The target is T cell receptor alpha variable 14/delta variable 4.

Target sequence: MSLSSLLKVVTASLWLGPGIAQKITQTQPGMFVQEKEAVTLDCTYDTSDPSYGLFWYKQPSSGEMIFLIYQGSYDQQNATEGRYSLNFQKARKSANLVISASQLGDSAMYFCAMRE

Starting antibody Fv, numbered sequentially along each chain: VH: QVQLVQSGGEVKKPGASVKVSCKASGYIPPDQVFSWVRQAPGQGLEWMGWIIRHVGLPNYEQKFQGRVTMTTDTSTGTAYMELRSLTSDDTAVYYCARNRPSDLGSKFGGGMDVWGQGTTVTVSS VL: DIQLTQSPDSLAVSLGERATINCKSSQSLLDYNLKKDSLAWYQQKPGQPPKLLIYWASTRESGVPDRFSGSGSGTDFTLTISSLQAEDVAVYYCQQSYDAPFTFGGGTKVDIK

Structure prediction before any mutation:
């Protein structure tokens, strides 16, 4: 395994909901993942509202925020878009991002966000 | 049966802004995705961006970032797209479309199953 | 950005004959979890908005005649009109929804020979 086959993933918390001091917890330290391996990024959240949405974004070193995936609290299926999916566990208030078949271009800071 | 009705055509001068409305009839889920697509005369289709209805969270194609604003009015079921700093290159028919409601866990994989009639925007001096 | 290349640019087919339109993607459109390709086909007649024909590469939209079918996987996709009707004269577009921006192919104009 060469260093060129590793990617760096960093997570940060972001709150997008108005009016409630609810927050998202993303406590994973930066990590290195071998290319083509799956990676799971943790997100837990806190809310008393039964209607909400969870989002994942990435910010590569170029700085732009790139939308990845959305999960509605009433959606019947865990979200999936391309190589991204969510392990959405409503009862545990977690919405972990799975990046399948990781690529060097996946090296970025990843943000979990919630809106009520 | 959902229908999308767009606002009427407009003629604008370079540097102006245009705001196109798209009113949905019938029931629209809170997490409904609305997409905006434009088509210059004699040209193909160009995706501009989308917005999730009740969340009001837009996503824009990079060439429009900073010039476009997409919003929704949940009380009327209307989506809006405003394009600023118009040039003649922005002359096109602008379409709104709904993305098929969540299919197999994907917001986008089911395609755009309902389209508005289109709004012609002409930018000329 | 994912590029979609349609071929041919235009096609003339006799009534009742088969029309075949190809769409090639610069990368795989196969959704990792669903094992379905995030590709749609649209029909557009002059002065009208596009109309969805096919989604998930091969699923026919409700109300679309059986003569329309989609096939292919990964990077290579085909729209087939098994017996061309006069009302099928239109421009056909493929679109990917695998990764934003959700790009369209350049279109294929289908006419009666």
């Amino acid at each position: 395994m060469s260093l060129s086959s590793l990617l760096k993933v960093v997570t940060a918390s972001l709150w997008l909901g108005p009016g409630i001091a609810q927050k998202i917890t993303q406590t994973q330290p930066g990590m290195f993942v071998q290319e083509k391996e799956a990676v799971t990024l943790d997100c837990t959240y806190d809310t008393s509202d039964p209607s909400y949405g969870l989002f994942w974004y990435k910010q590569p070193s170029s700085g732009e925020m790139i939308f990845l995936i959305y999960q509605g609290s009433y959606d019947q299926q865990n979200a999936t878009e391309g190589r991204y999916s969510l392990n959405f566990q409503k009862a545990r208030k977690s919405a972990n991002l799975v990046i399948s078949a990781s690529q060097l271009g996946d090296s970025a800071m990843y943000f979990c966000a919630m809106r009520e | 049966q959902v229908q999308l009705v767009q606002s009427g055509g407009e003629v604008k001068k370079p540097g102006a802004s245009v705001k196109v409305s798209c009113k949905a009839s019938g029931y629209i889920p809170p997490d409904q995705v609305f997409s905006w697509v434009r088509q210059a005369p004699g040209q193909g289709l160009e995706w501009m961006g989308w917005i999730i209805r009740h969340v009001g969270l837009p996503n824009y194609e990079q060439k429009f970032q900073g010039r476009v604003t997409m919003t929704t009015d949940t009380s009327t079921g209307t989506a809006y797209m405003e394009l600023r700093s118009l040039t003649s290159d922005d002359t096109a028919v602008y379409y709104c479309a709904r993305n098929r409601p969540s299919d197999l866990g994907s917001k986008f994989g089911g395609g755009m199953d309902v389209w508005g009639q289109g709004t012609t925007v002409t930018v000329s001096s | 950005d994912i590029q979609l290349t349609q071929s041919p640019d235009s096609l003339a087919v006799s009534l009742g004959e088969r029309a075949t339109i190809n769409c090639k993607s610069s990368q795989s459109l196969l959704d990792y979890n669903l094992k379905k390709d995030s590709l749609a086909w649209y029909q557009q007649k002059p002065g009208q908005p596009p109309k969805l024909l096919i989604y998930w590469a091969s699923t026919r939209e409700s109300g679309v005649p059986d003569r329309f079918s989609g096939s292919g996987s990964g990077t290579d996709f085909t729209l087939t009109i098994s017996s061309l009707q006069a009302e099928d004269v239109a421009v056909y577009y493929c679109q990917q929804s695998y990764d934003a921006p959700f790009t369209f192919g350049g279109g294929t104009k289908v006419d009666i020979k």

Everything said here about binding comes from computed structures and outcomes, not from measurements.

## Light Y32K

What happens when lysine replaces light Tyr32 in CDR-L1?

Result: The mutant is a poorer predicted binder than the starting design, which remains the incumbent. Light Tyr32 forms a backbone-to-backbone hydrogen bond with target Gly82 and rests against target Ser100. Lysine keeps neither contact and only grazes target Gly82 and Ala101. Light Tyr98 gains packing on target Arg83, but this apparently cannot make up for losing the ring and the backbone bond.

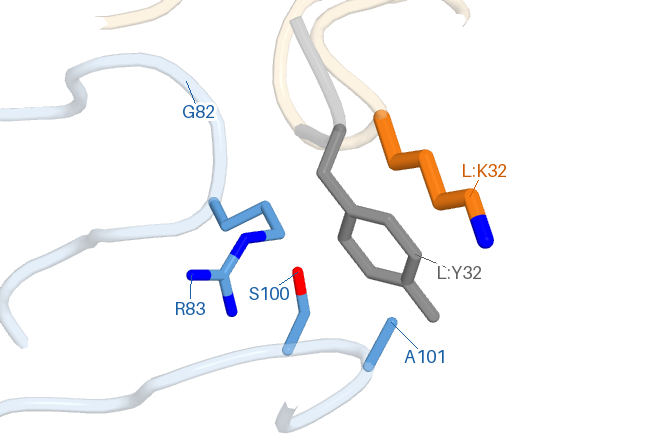
Light Y32K, with the old side chain in gray, the new one in orange, and target Gly82, Arg83, Ser100 and Ala101 in blue. Here and below, any dashes link polar atoms that lie close in one sampled model; the text follows the consensus of the predictions, so the two can differ.

## Heavy G105L

How does the design respond to leucine in place of heavy Gly105 in CDR-H3?

Result: It becomes a far poorer predicted binder. In the incumbent, the backbone of heavy Gly105 hydrogen-bonds to the backbone of target Thr80. The mutant cannot be placed reliably on the target, so its contacts are unknown. Glycine permits close approaches and unusual backbone angles, and leucine may be too bulky or too restricted here.

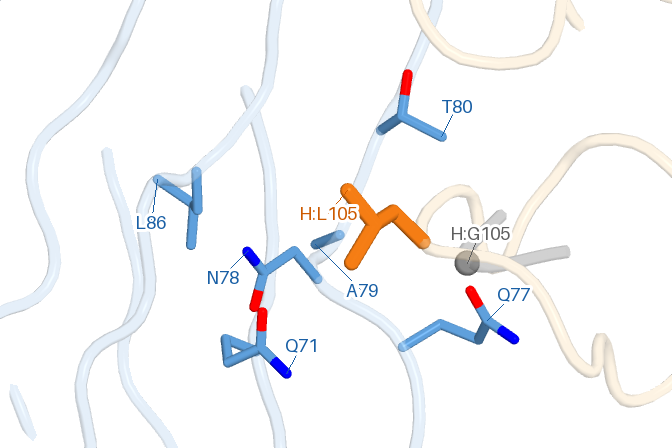
Heavy G105L laid onto the earlier design's pose, with target Gln71, Gln77, Asn78, Ala79, Thr80 and Leu86.

## Heavy D31Y

What does tyrosine do at heavy Asp31 in CDR-H1?

Result: It yields a far poorer predicted binder. Heavy Asp31 lies against target Tyr70 and near the like charge of target Asp75. Tyrosine would remove that repulsion, yet the model finds no dependable arrangement for the complex. Perhaps the short side chain's fit matters more than its charge.

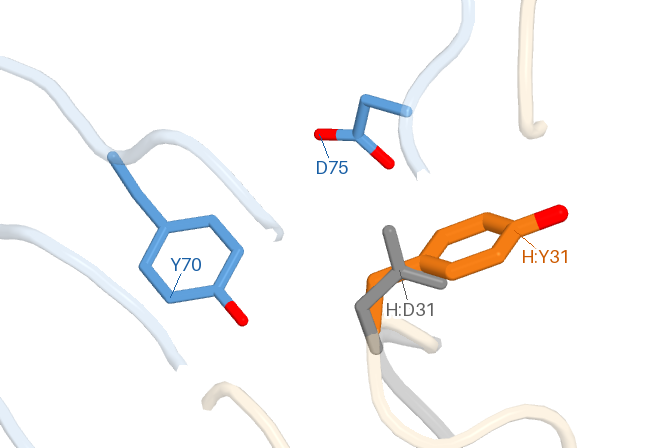
Heavy D31Y superimposed on the earlier design's pose, beside target Tyr70 and Asp75.

## Light Y32A

What follows when light Tyr32 is trimmed to alanine?

Result: The mutant is a poorer predicted binder. Alanine preserves the backbone hydrogen bond with target Gly82 but loses the packing on target Ser100. Light Tyr98 again picks up target Arg83. The backbone bond alone seems insufficient, which suggests that the tyrosine side chain makes its own contribution.

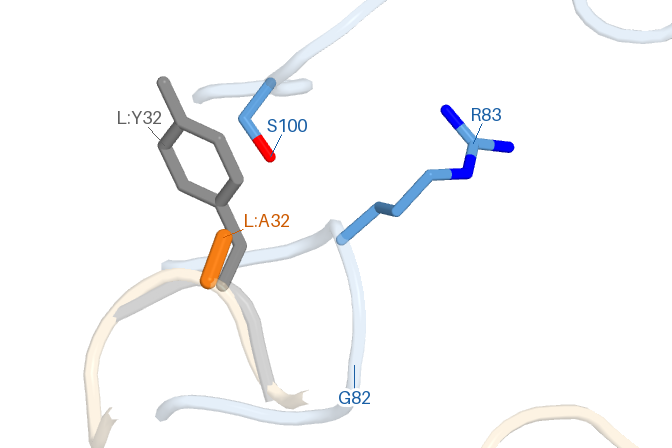
Light Y32A with target Gly82, Arg83 and Ser100.

## Heavy N59R/L104I and light N33H

How do heavy N59R in CDR-H2, heavy L104I in CDR-H3 and light N33H in CDR-L1 fare together?

Result: They make a poorer predicted binder than the incumbent. Both heavy positions stay on the fringe: Arg59 brushes target Ile66 as well as the Phe67 that Asn59 skims, and Ile104, like Leu104, just reaches target Gln77 and Thr80.

Light His33 keeps the asparagine's hydrogen bond to target Thr80, adds bonds to Ser85 and Ser100, and packs against Thr80, Arg83 and Ser85. Meanwhile, light Asp31 loses its hydrogen bond to target Thr80. Richer contacts at one position do not guarantee a better design, though no single replacement can be blamed.

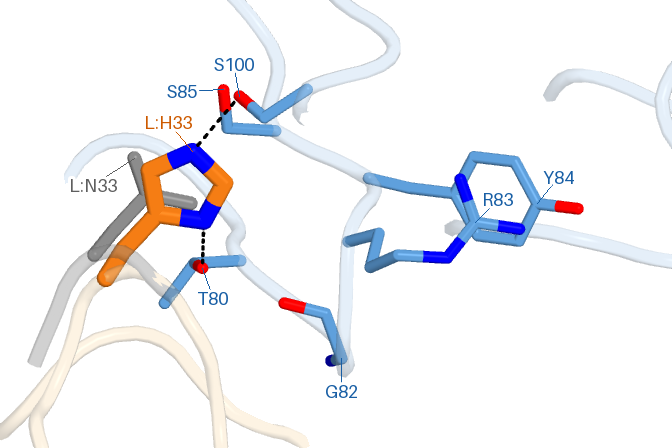
Light N33H among target Thr80, Gly82, Arg83, Tyr84, Ser85 and Ser100.

## Heavy S106Y

What is the effect of exchanging heavy Ser106 in CDR-H3 for tyrosine?

Result: A poorer predicted binder emerges. Serine hydrogen-bonds to target Glu81, whereas tyrosine makes only glancing contact with Thr80 and Glu81. Light Asp31 also loses its bond to target Thr80. Both side chains carry a hydroxyl, but tyrosine probably holds it too far out, and its bulk may disturb the neighboring light loop.

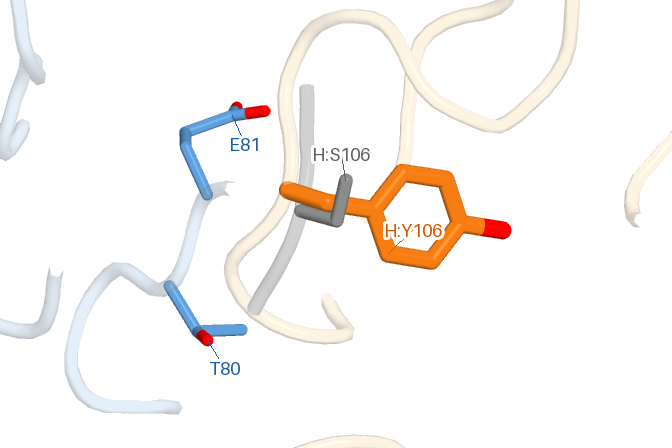
Heavy S106Y next to target Thr80 and Glu81.

## Heavy W50L

What comes of putting leucine at heavy Trp50 in CDR-H2?

Result: The mutant is a far poorer predicted binder. Tryptophan packs against target Phe67, and with leucine no trustworthy complex is obtained. Hydrophobic character alone appears inadequate. The broad indole ring may be needed to reach Phe67 or to support the surrounding antibody loops.

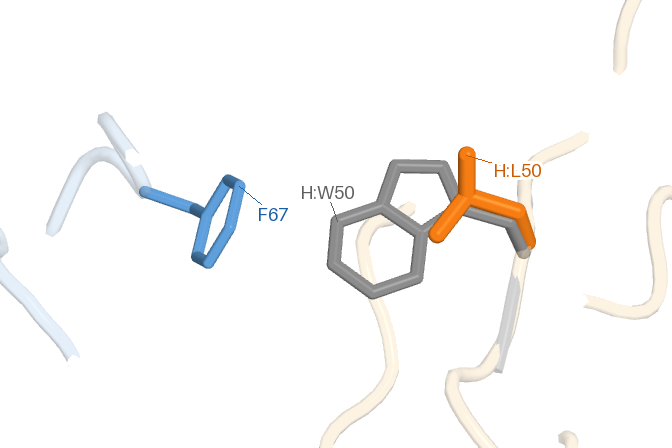
Heavy W50L placed on the earlier design's pose, with target Phe67.

## Light Y32L

How does leucine compare with tyrosine at light position 32?

Result: Leucine gives a poorer predicted binder. It retains the packing on target Ser100 but loses the backbone hydrogen bond with target Gly82, the reverse of alanine. Lysine keeps neither. Of these residues only tyrosine does both jobs, which plausibly explains why it is preferred.

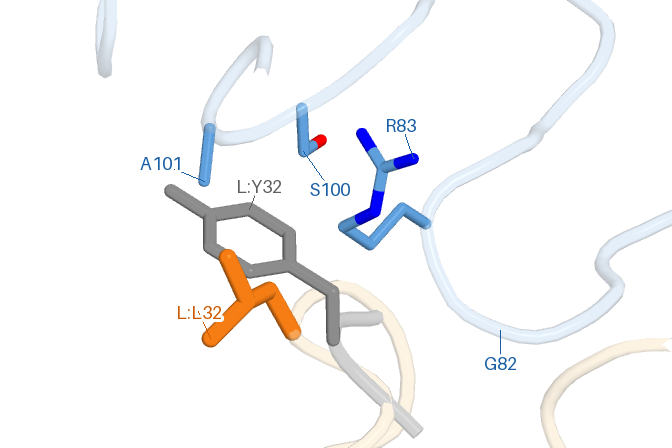
Light Y32L with target Gly82, Arg83, Ser100 and Ala101.

## Heavy F108I and light N33G/L34M

What happens when heavy F108I in CDR-H3 is combined with light N33G/L34M in CDR-L1?

Result: The combination is a far poorer predicted binder. In the incumbent, heavy Phe108 lies against target Glu81, light Asn33 hydrogen-bonds to target Thr80, and light Leu34 packs on that same threonine. The mutant's placement is too uncertain to reveal new contacts. Losing an aromatic ring and a polar side chain while loosening CDR-L1 could undermine the hold on this target loop, but the individual effects cannot be separated.

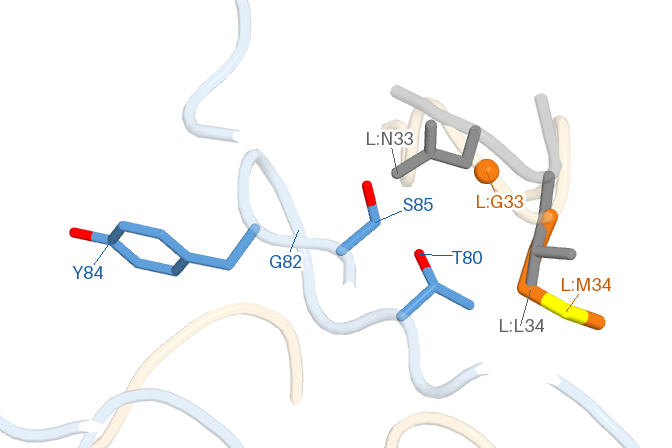
Light N33G/L34M overlaid on the earlier design's pose, with target Thr80, Gly82, Tyr84 and Ser85.

## Heavy H54I/G56D and light D31N

What do heavy H54I/G56D in CDR-H2 and light D31N in CDR-L1 do as a set?

Result: The mutant is a better predicted binder and becomes the incumbent, carrying all three replacements forward. Heavy His54 has no consistent target contact, while Ile54 packs on target Tyr70 and hydrogen-bonds through its backbone to target Arg115. Heavy Gly56 grazes Arg115, and Asp56 has no stable partner.

Light Asn31 keeps the hydrogen bond to target Thr80 but gives up the aspartate's packing and hydrogen bond at target Gly82. A branched hydrocarbon suits the Tyr70 ring, and a neutral amide may suit the loop bearing acidic Glu81. Either could help, but no replacement is tested alone.

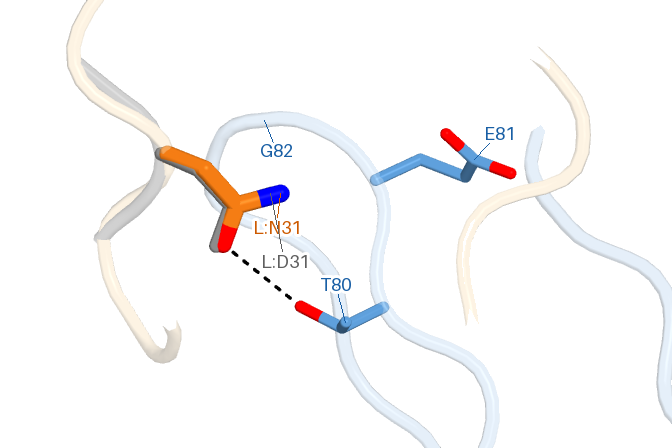
Light D31N beside target Thr80, Glu81 and Gly82.

## Light P101K

How does the new incumbent respond when light Pro101 in CDR-L3 becomes lysine?

Result: It becomes a better predicted binder, and this mutant takes over as incumbent. Neither proline nor lysine contacts the target consistently, and the contact changes appear in CDR-H2. Heavy Ile52 moves its packing from target Phe67 to Tyr70, heavy Val55 gains packing on target Arg115, and the backbone of heavy Asp56 bonds to Arg115. Heavy Ile54 loses its contacts with Tyr70 and Arg115.

The benefit seems indirect. Removing proline's constraint may let the loops settle differently, though the contacts do not establish a cause.

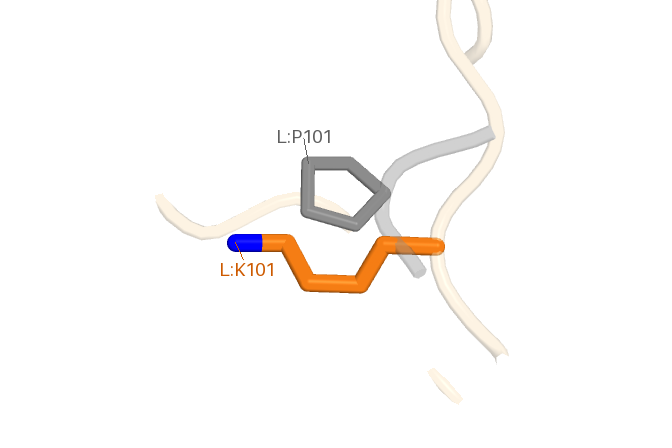
Light P101K, with the old binder laid onto the new pose and no target residue close enough to draw.

## Heavy D56E

What difference does it make to lengthen heavy Asp56 to glutamate?

Result: The mutant is about equal as a predicted binder, so the incumbent keeps aspartate. Both residues hydrogen-bond to target Arg115 through the backbone, which probably explains why side-chain length matters little. Heavy Asn59 loses its packing on target Phe67 without an evident cost.

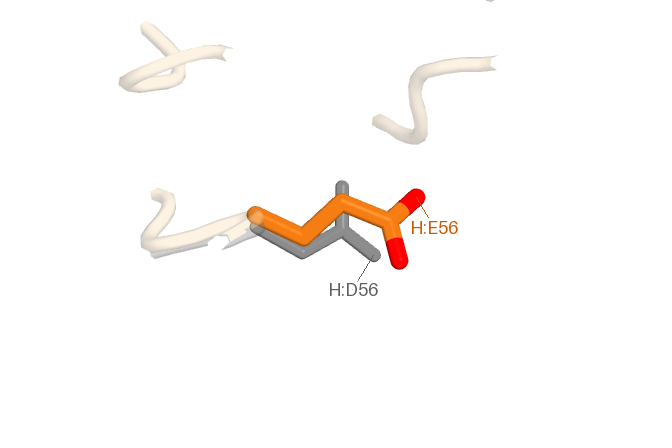
Heavy D56E, with no target residue near enough to be shown.

## Heavy S106K

What happens with lysine at heavy position 106?

Result: This mutant is a poorer predicted binder. Lysine turns serine's hydrogen bond with target Glu81 into a salt bridge. However, light Asn31 loses its bond to the backbone of target Thr80, and light Asn33 loses its bond to target Ser85. As with tyrosine, a larger residue here comes with lost CDR-L1 hydrogen bonds, suggesting that compactness matters more than charge pairing.

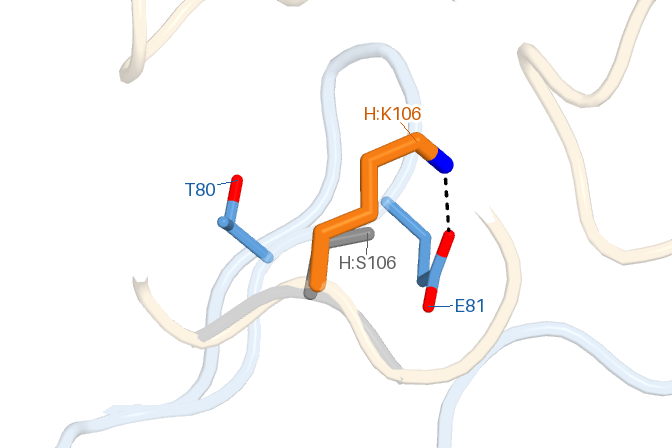
Heavy S106K with target Thr80 and Glu81.

## Heavy I52L and light Y32K/Y98F

How does heavy I52L in CDR-H2 fare alongside light Y32K in CDR-L1 and light Y98F in CDR-L3?

Result: Together they give a poorer predicted binder, and the incumbent stands. Heavy Leu52 packs on target Tyr70 as isoleucine does. Light Phe98 preserves the packing and backbone bond at target Gly82 and adds packing on Arg83. Light Lys32, however, loses tyrosine's backbone bond with Gly82 and its packing on target Arg83, Ser100 and Ala101.

In the heavy chain, Ile54 regains target Tyr70, but Asp56 loses its bond to Arg115, Leu57 leaves Tyr70 and Asn59 leaves Phe67. Light Y32K is a likely contributor, since it is also unfavorable alone in the starting design, but the other replacements may share responsibility.

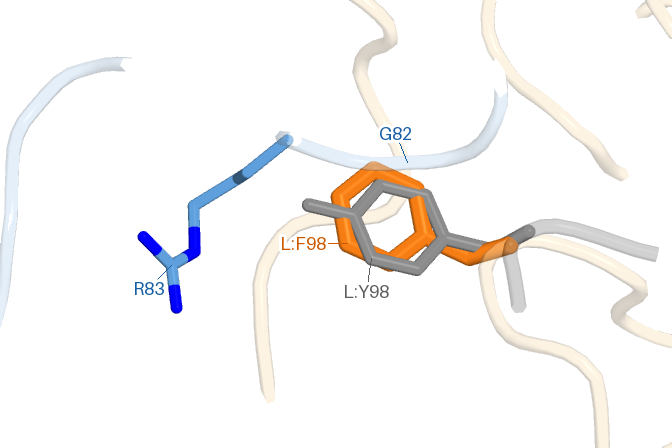
Light Y98F beside target Gly82 and Arg83.

## What the target wants

The best design overall carries heavy H54I/G56D and light D31N/P101K. It is a far better predicted binder than the starting design, and its interface is modelled with confidence.

Final sequence: VH: QVQLVQSGGEVKKPGASVKVSCKASGYIPPDQVFSWVRQAPGQGLEWMGWIIRIVDLPNYEQKFQGRVTMTTDTSTGTAYMELRSLTSDDTAVYYCARNRPSDLGSKFGGGMDVWGQGTTVTVSS VL: DIQLTQSPDSLAVSLGERATINCKSSQSLLNYNLKKDSLAWYQQKPGQPPKLLIYWASTRESGVPDRFSGSGSGTDFTLTISSLQAEDVAVYYCQQSYDAKFTFGGGTKVDIK

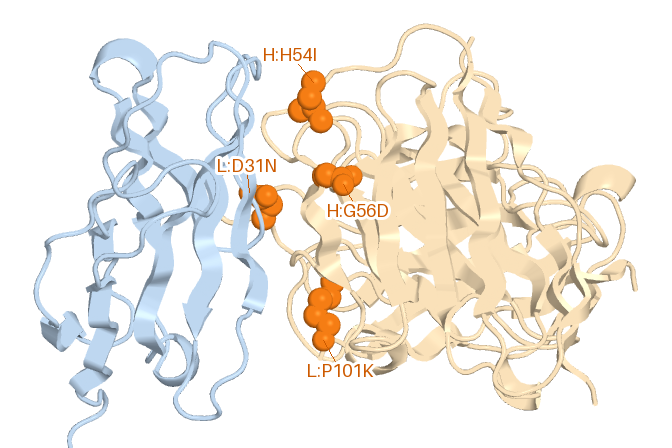
The whole final complex, with the target in pale blue, the binder in pale orange and side chains that differ from the start as orange spheres.

The predictions favor aromatic and hydrophobic side chains over target Phe55, Phe67 and Tyr70. Heavy Trp50 and Phe108 meet Phe67, while heavy Ile52, Val55 and Leu57 cover Tyr70, with Leu57 also reaching Phe55. At the edge, heavy Asp31 hydrogen-bonds to target Tyr70, heavy Lys107 forms a salt bridge with target Asp75, and either acidic residue at heavy 56 offers its backbone to target Arg115.

Along the target loop from Thr80 to Arg83, they favor close hydrogen bonding: glycine at heavy 105, a small polar serine at heavy 106, and asparagines at light 31 and 33, although those asparagines are only compared within combined mutants. Light 32 does best as tyrosine, which joins a backbone bond to broad packing. Away from direct contact, lysine is preferred to proline at light 101.

The predictions argue against added bulk at heavy 31, 105 and 106, against shrinking heavy Trp50, and against trading away the ring of light Tyr32. A new salt bridge or hydrogen bond is best judged together with the neighboring contacts it displaces.